How does a small protein hold on to a surface where greasy and charged side chains lie side by side? It has to cover the hydrophobic groups without stranding the charges away from water or a partner. That was the problem posed by our target, the DBB domain of mouse B-cell scaffold protein with ankyrin repeats.

The target sequence was: VLPGEIPCEKPGEIFILLKDELIGEILEVEFISTNKRLRARPARWNKSVWHMKAADFPAGSVTVNIHCDGIIKATTEIKYCSAAKATESPFRVSDPGKSLCQKSIEELDNVLASIFKREIPYYEFKHL

The starting minibinder, 67 residues in four helices, was: SSYMMKAIKRFIREAIAIVEKIKKVLGNESKKEQLDIALEIIARIFGPEIVKKSPNVRRFIRYLVYN

Nothing here was measured: both the structures and the effects on binding came from computational prediction. Each design was made from the best sequence so far, which I'll call the parent sequence, and compared with it. Substitutions were always in the binder.

The first substitution, E49A, had no predicted effect on binding. This glutamate in helix 3 only grazed the target's I105, and alanine made similarly faint contact with V93, C101 and I105. The long acidic side chain apparently contributed little, and the parent sequence stayed as it was.

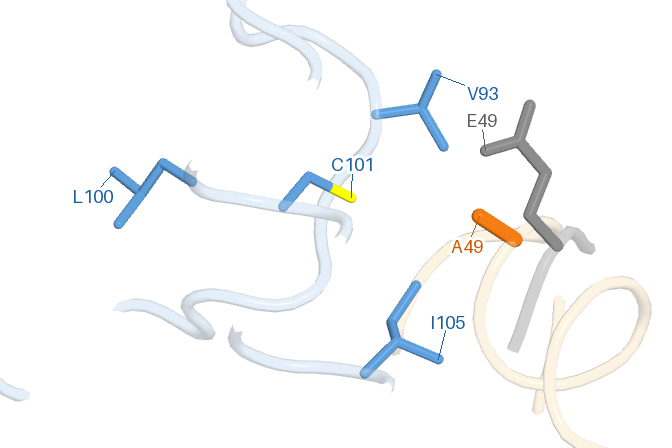
E49A is shown with target V93, L100, C101 and I105, the old side chain in gray, the new in orange and target residues in blue. Throughout, dashed lines are the polar contacts of just the one model drawn; the discussion ignores those that don't recur across predictions.

For K52E, the expected effect on affinity was essentially none. Neither lysine nor glutamate at this helix 3 position made lasting contact with the target, which probably explained why a charge reversal was tolerated. It was not kept.

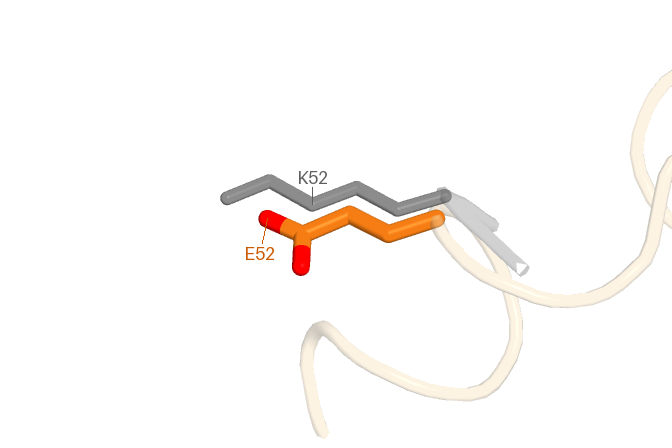
K52E is shown with no target residue close enough to draw.

With I12L in place, predicted binding was about the same as for the parent sequence. Isoleucine in helix 1 lay against the target's L112, F125 and L128, whereas leucine, which branches farther from the backbone, reached only L128. That narrower footprint had no evident cost, but isoleucine stayed.

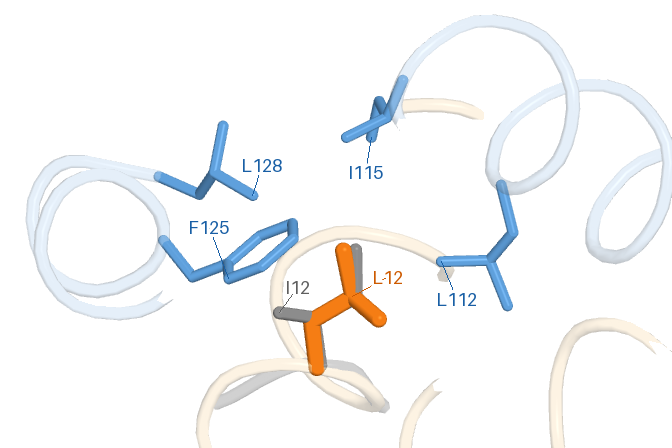
I12L is shown with target L112, I115, F125 and L128.

Taken on its own, V57L appeared neutral for binding in the model. Valine in helix 4 met the target's L108 and L112, and leucine met only L112. Either aliphatic side chain seemed acceptable against this hydrophobic stretch of helix, and valine remained.

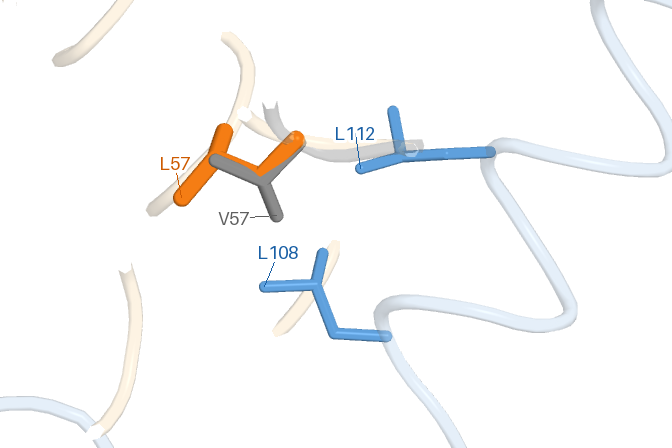
V57L is shown with target L108 and L112.

In the binder's second helix, I45V left predicted binding as it was. Isoleucine rested on the target's P3 and made a backbone-to-backbone hydrogen bond with V93. The shorter valine kept P3 and added R92 but lost that bond, perhaps an even trade. It was not adopted.

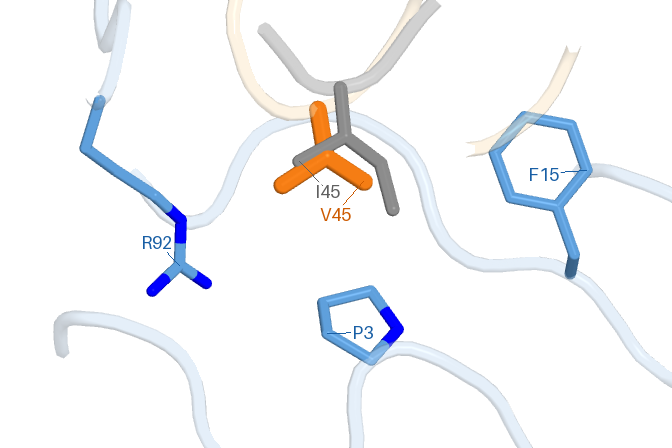
I45V is shown with target P3, F15 and R92.

After E14Q+I18V, both in helix 1, the binder was expected to bind as before. Glutamine gave up the glutamate's salt bridge to the target's R92 and merely brushed E5, while valine preserved isoleucine's contact with target L2. The salt bridge thus seemed dispensable in this pairing. Neither substitution was carried forward.

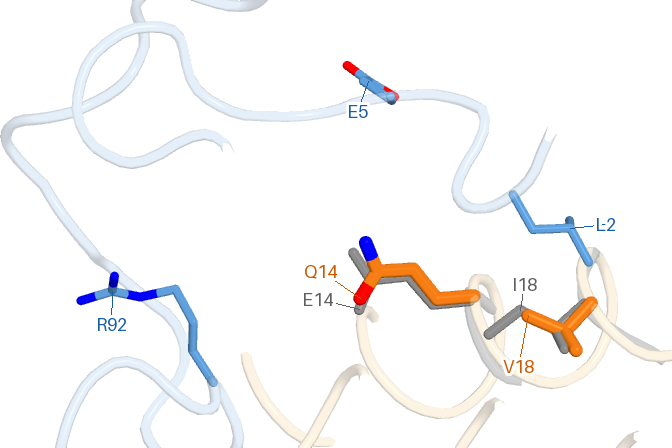
E14Q+I18V is shown with target L2, E5 and R92.

K21E+Y63F improved predicted binding. In helix 1, glutamate lay against the target's L2 just as lysine had. In helix 4, phenylalanine kept contact with target Y122 but, lacking a hydroxyl, lost tyrosine's hydrogen bond to that residue's backbone. A less polar ring may have suited this aromatic patch, or the charge reversal may have helped; their effects could not be separated. Both entered the parent sequence.

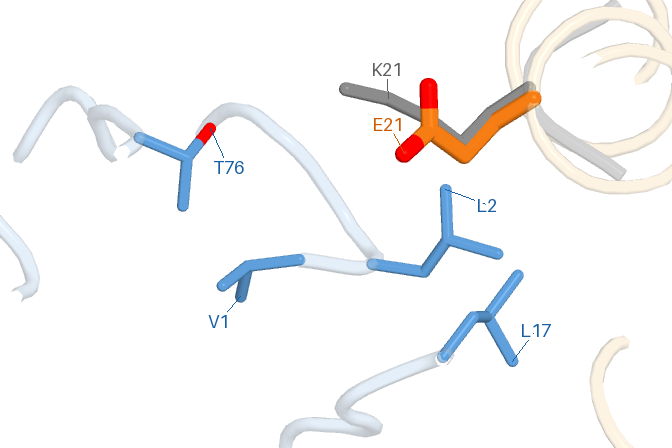
K21E is shown with target V1, L2, L17 and T76.

For P55Y+L64M, no effect on affinity was expected. Both sat in helix 4. Proline had only skimmed the target's D109, and tyrosine, which has the backbone NH that proline lacks, made a backbone hydrogen bond to it. Methionine kept leucine's contact with target Y122 and added a backbone hydrogen bond there. The extra bonds brought no evident gain, and the pair was set aside.

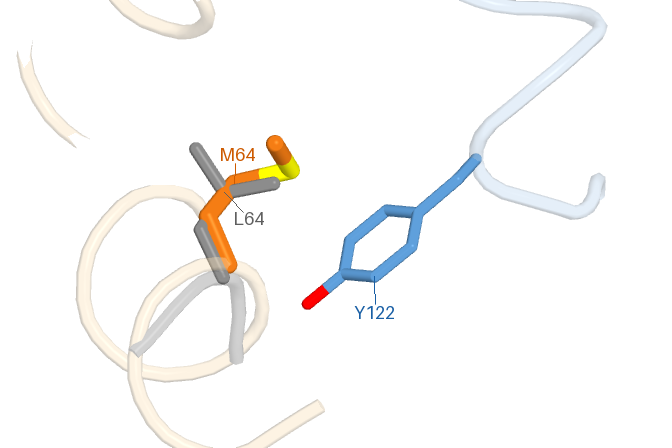
L64M is shown with target Y122.

With E40M in place, predicted binding was stronger than for the parent sequence. This helix 2 position leaned on the target's W45 before and after, so the partner was the same and the chemistry differed. A flexible, nonpolar methionine plausibly suited the tryptophan ring better than a carboxylate, which prefers water. M40 was carried forward.

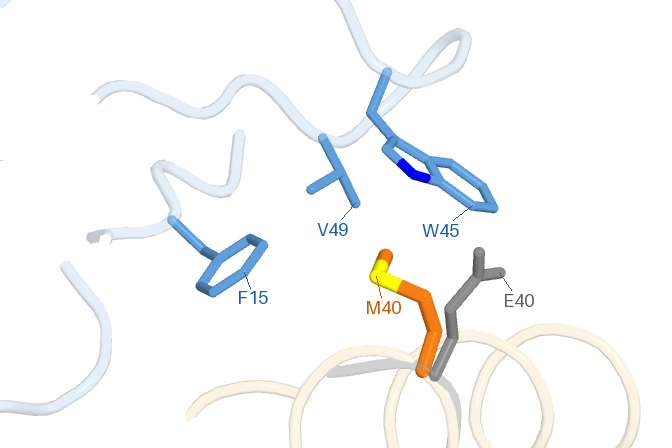
E40M is shown with target F15, W45 and V49.

Taken on its own, E49F appeared to disfavor binding in the model. Phenylalanine, like glutamate, hardly reached the target's I105. Since alanine had been tolerated, losing the charge was an unlikely cause. A bulky ring with nowhere to bury itself may have been the trouble, though the local contacts did not settle this. Farther away, binder R10 lost its links to target E88 and S89. Glutamate stayed.

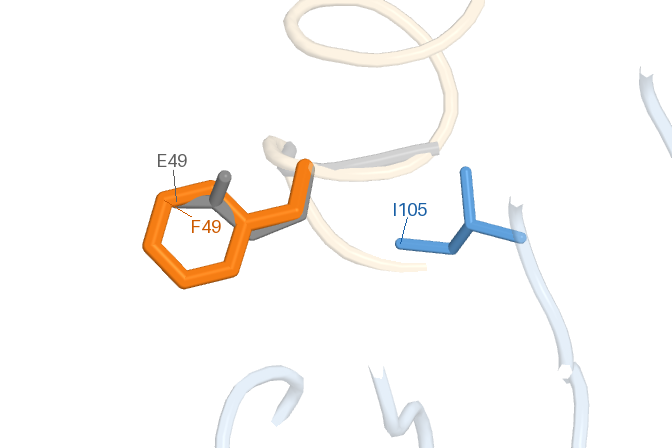
E49F is shown with target I105.

Near the start of the binder's first helix, M5L left computed binding unchanged. Methionine touched the target's V111, while leucine found no regular partner, suggesting that this contact carried little weight. The parent sequence kept methionine.

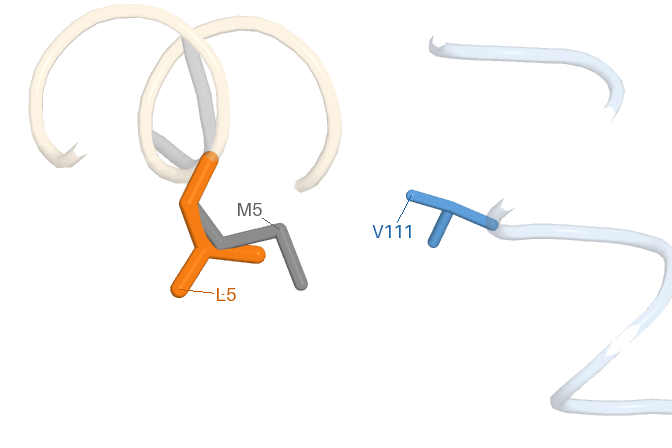
M5L is shown with target V111.

After S54E+N56S, the binder was predicted to bind more loosely. S54, in the loop before helix 4, and N56, within that helix, had both hydrogen-bonded through their side chains to the target's D109. Those bonds disappeared, although the backbone bond from position 56 survived. The new glutamate bonded to target Q102 but also brought a negative charge close to D109. Repulsion, lost bonds or both could have been responsible, so neither substitution could be blamed alone. The pair was dropped.

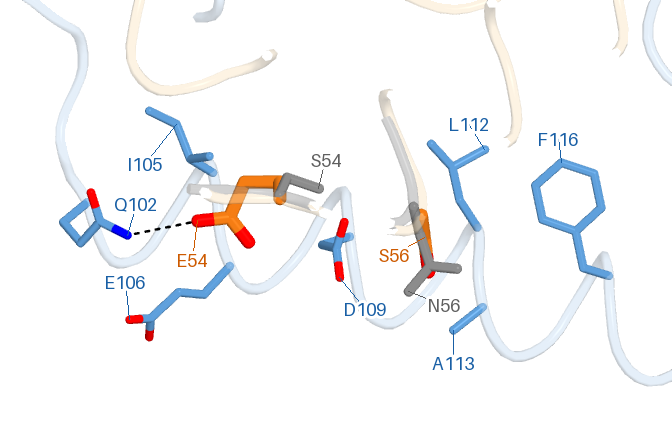
S54E+N56S is shown with target Q102, I105, E106, D109, L112, A113 and F116.

E29L+M40E had no net effect on predicted binding. Leucine, in the loop after helix 1, lost the glutamate's salt bridge to the target's K47 and only brushed K47 and S48. Binder position 40 returned to glutamate, still against target W45. Undoing the earlier gain should have cost something, so perhaps leucine compensated, or perhaps methionine's advantage depended on context. The contacts did not say which, and the parent sequence retained E29 and M40.

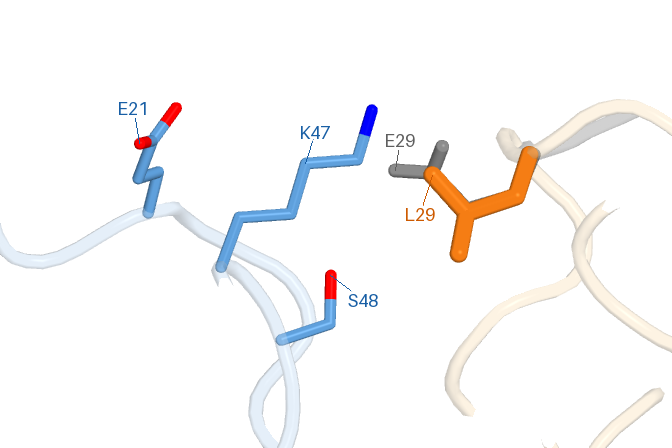
E29L is shown with target E21, K47 and S48.

The predicted effect of L64V on affinity was slightly beneficial. Valine stayed against the target's Y122, as leucine had, and the binder's terminal N67 now met that ring too, while binder E20 lost a salt bridge to target K126. The smaller side chain may have let the end of the chain settle closer, a tentative reading of a small effect. V64 joined the parent sequence.

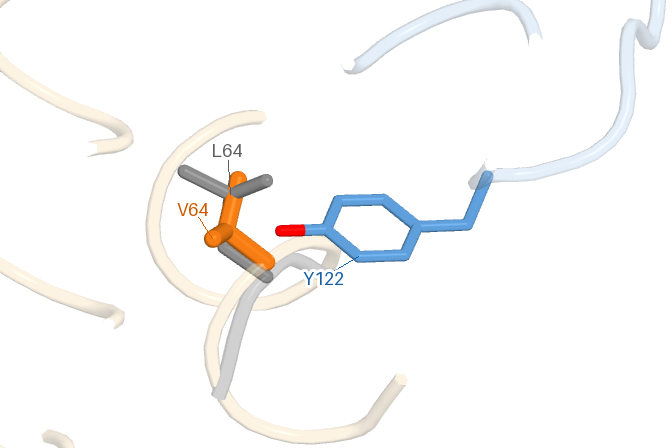
L64V is shown with target Y122.

With F46H in place, modelled binding was about the same as for the parent sequence. Phenylalanine in helix 2 lay against the target's F91 and R92, and histidine instead hydrogen-bonded to the backbone of F91. A polar interaction seemed to stand in for the lost packing, and phenylalanine was retained.

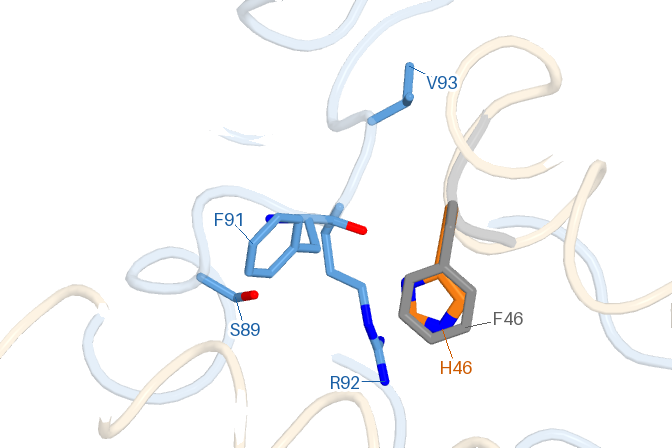
F46H is shown with target S89, F91, R92 and V93.

By itself, R44K appeared to disfavor binding in the prediction. Arginine in helix 2 formed a salt bridge with the target's E13 while lying against F15. Lysine kept F15 and reached W45, but lost the bridge despite carrying the same charge. Arginine's longer reach and broad guanidinium group probably mattered, and it stayed.

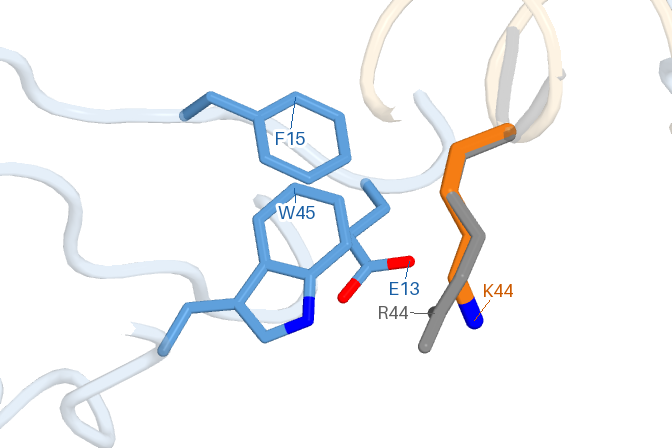
R44K is shown with target E13, F15 and W45.

Back in the binder's first helix, E14A weakened predicted binding. In this parent sequence, glutamate made a hydrogen bond to the target's S89 as well as the salt bridge to R92. Alanine held neither, and binder A7 and I8 also lost touch with target F91. Recall that glutamine had been tolerated here, alongside I18V in an earlier parent sequence. That suggested a need for a longer polar side chain more than for the charge itself. Glutamate was kept.

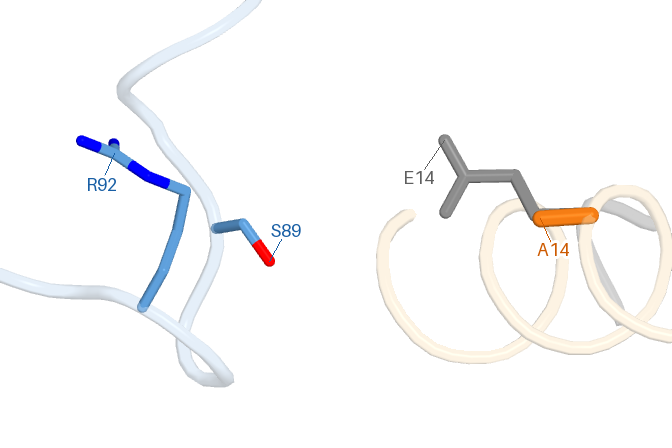
E14A is shown with target S89 and R92.

The best design overall therefore carried K21E+E40M+Y63F+L64V. It was predicted to bind far better than the starting design, with moderate confidence in the modelled interface.

Its sequence was: SSYMMKAIKRFIREAIAIVEEIKKVLGNESKKEQLDIALMIIARIFGPEIVKKSPNVRRFIRFVVYN

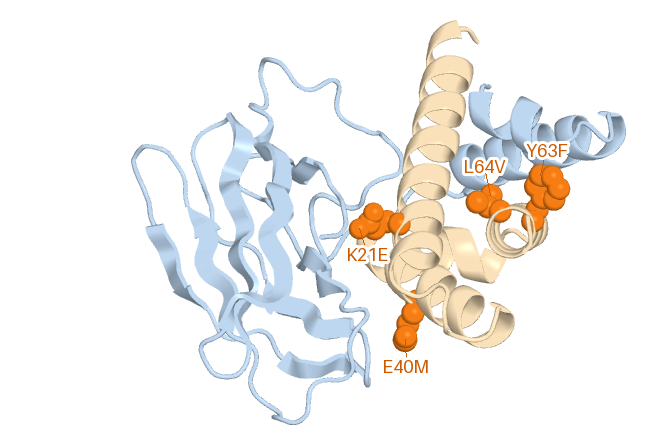
The whole final complex is shown with the target in pale blue, the binder in pale orange and the side chains that differ from the start as orange spheres.

So what did this target want from a binder? The modelled interface rested on a broad hydrophobic face, with binder M4, I8, F11 and I50 around the target's F91, and binder I12, V57 and F60 around its L112. Several of these were never varied, so their importance was inferred from the structure alone. The predictions favored methionine at binder position 40 against target W45, at least with E29 present, and slightly favored a compact valine at 64 against target Y122. They also favored phenylalanine at 63, among the target's F116, Y122 and F125, together with glutamate at binder position 21, though these were tested only as a pair.

Among the polar contacts, the predictions favored arginine at 44 facing target E13, a long polar residue such as glutamate at 14 near target S89 and R92, and the hydrogen-bond donors serine and asparagine at 54 and 56 beside target D109. They disfavored lysine at 44, alanine at 14, phenylalanine at the peripheral position 49, and replacing those donors with a pair that put an acid next to D109. Swapping one aliphatic side chain for another mostly changed little. What the predictions favored, in short, was nonpolar cover for the target's aromatic rings, with well-fitted partners kept for its acidic groups.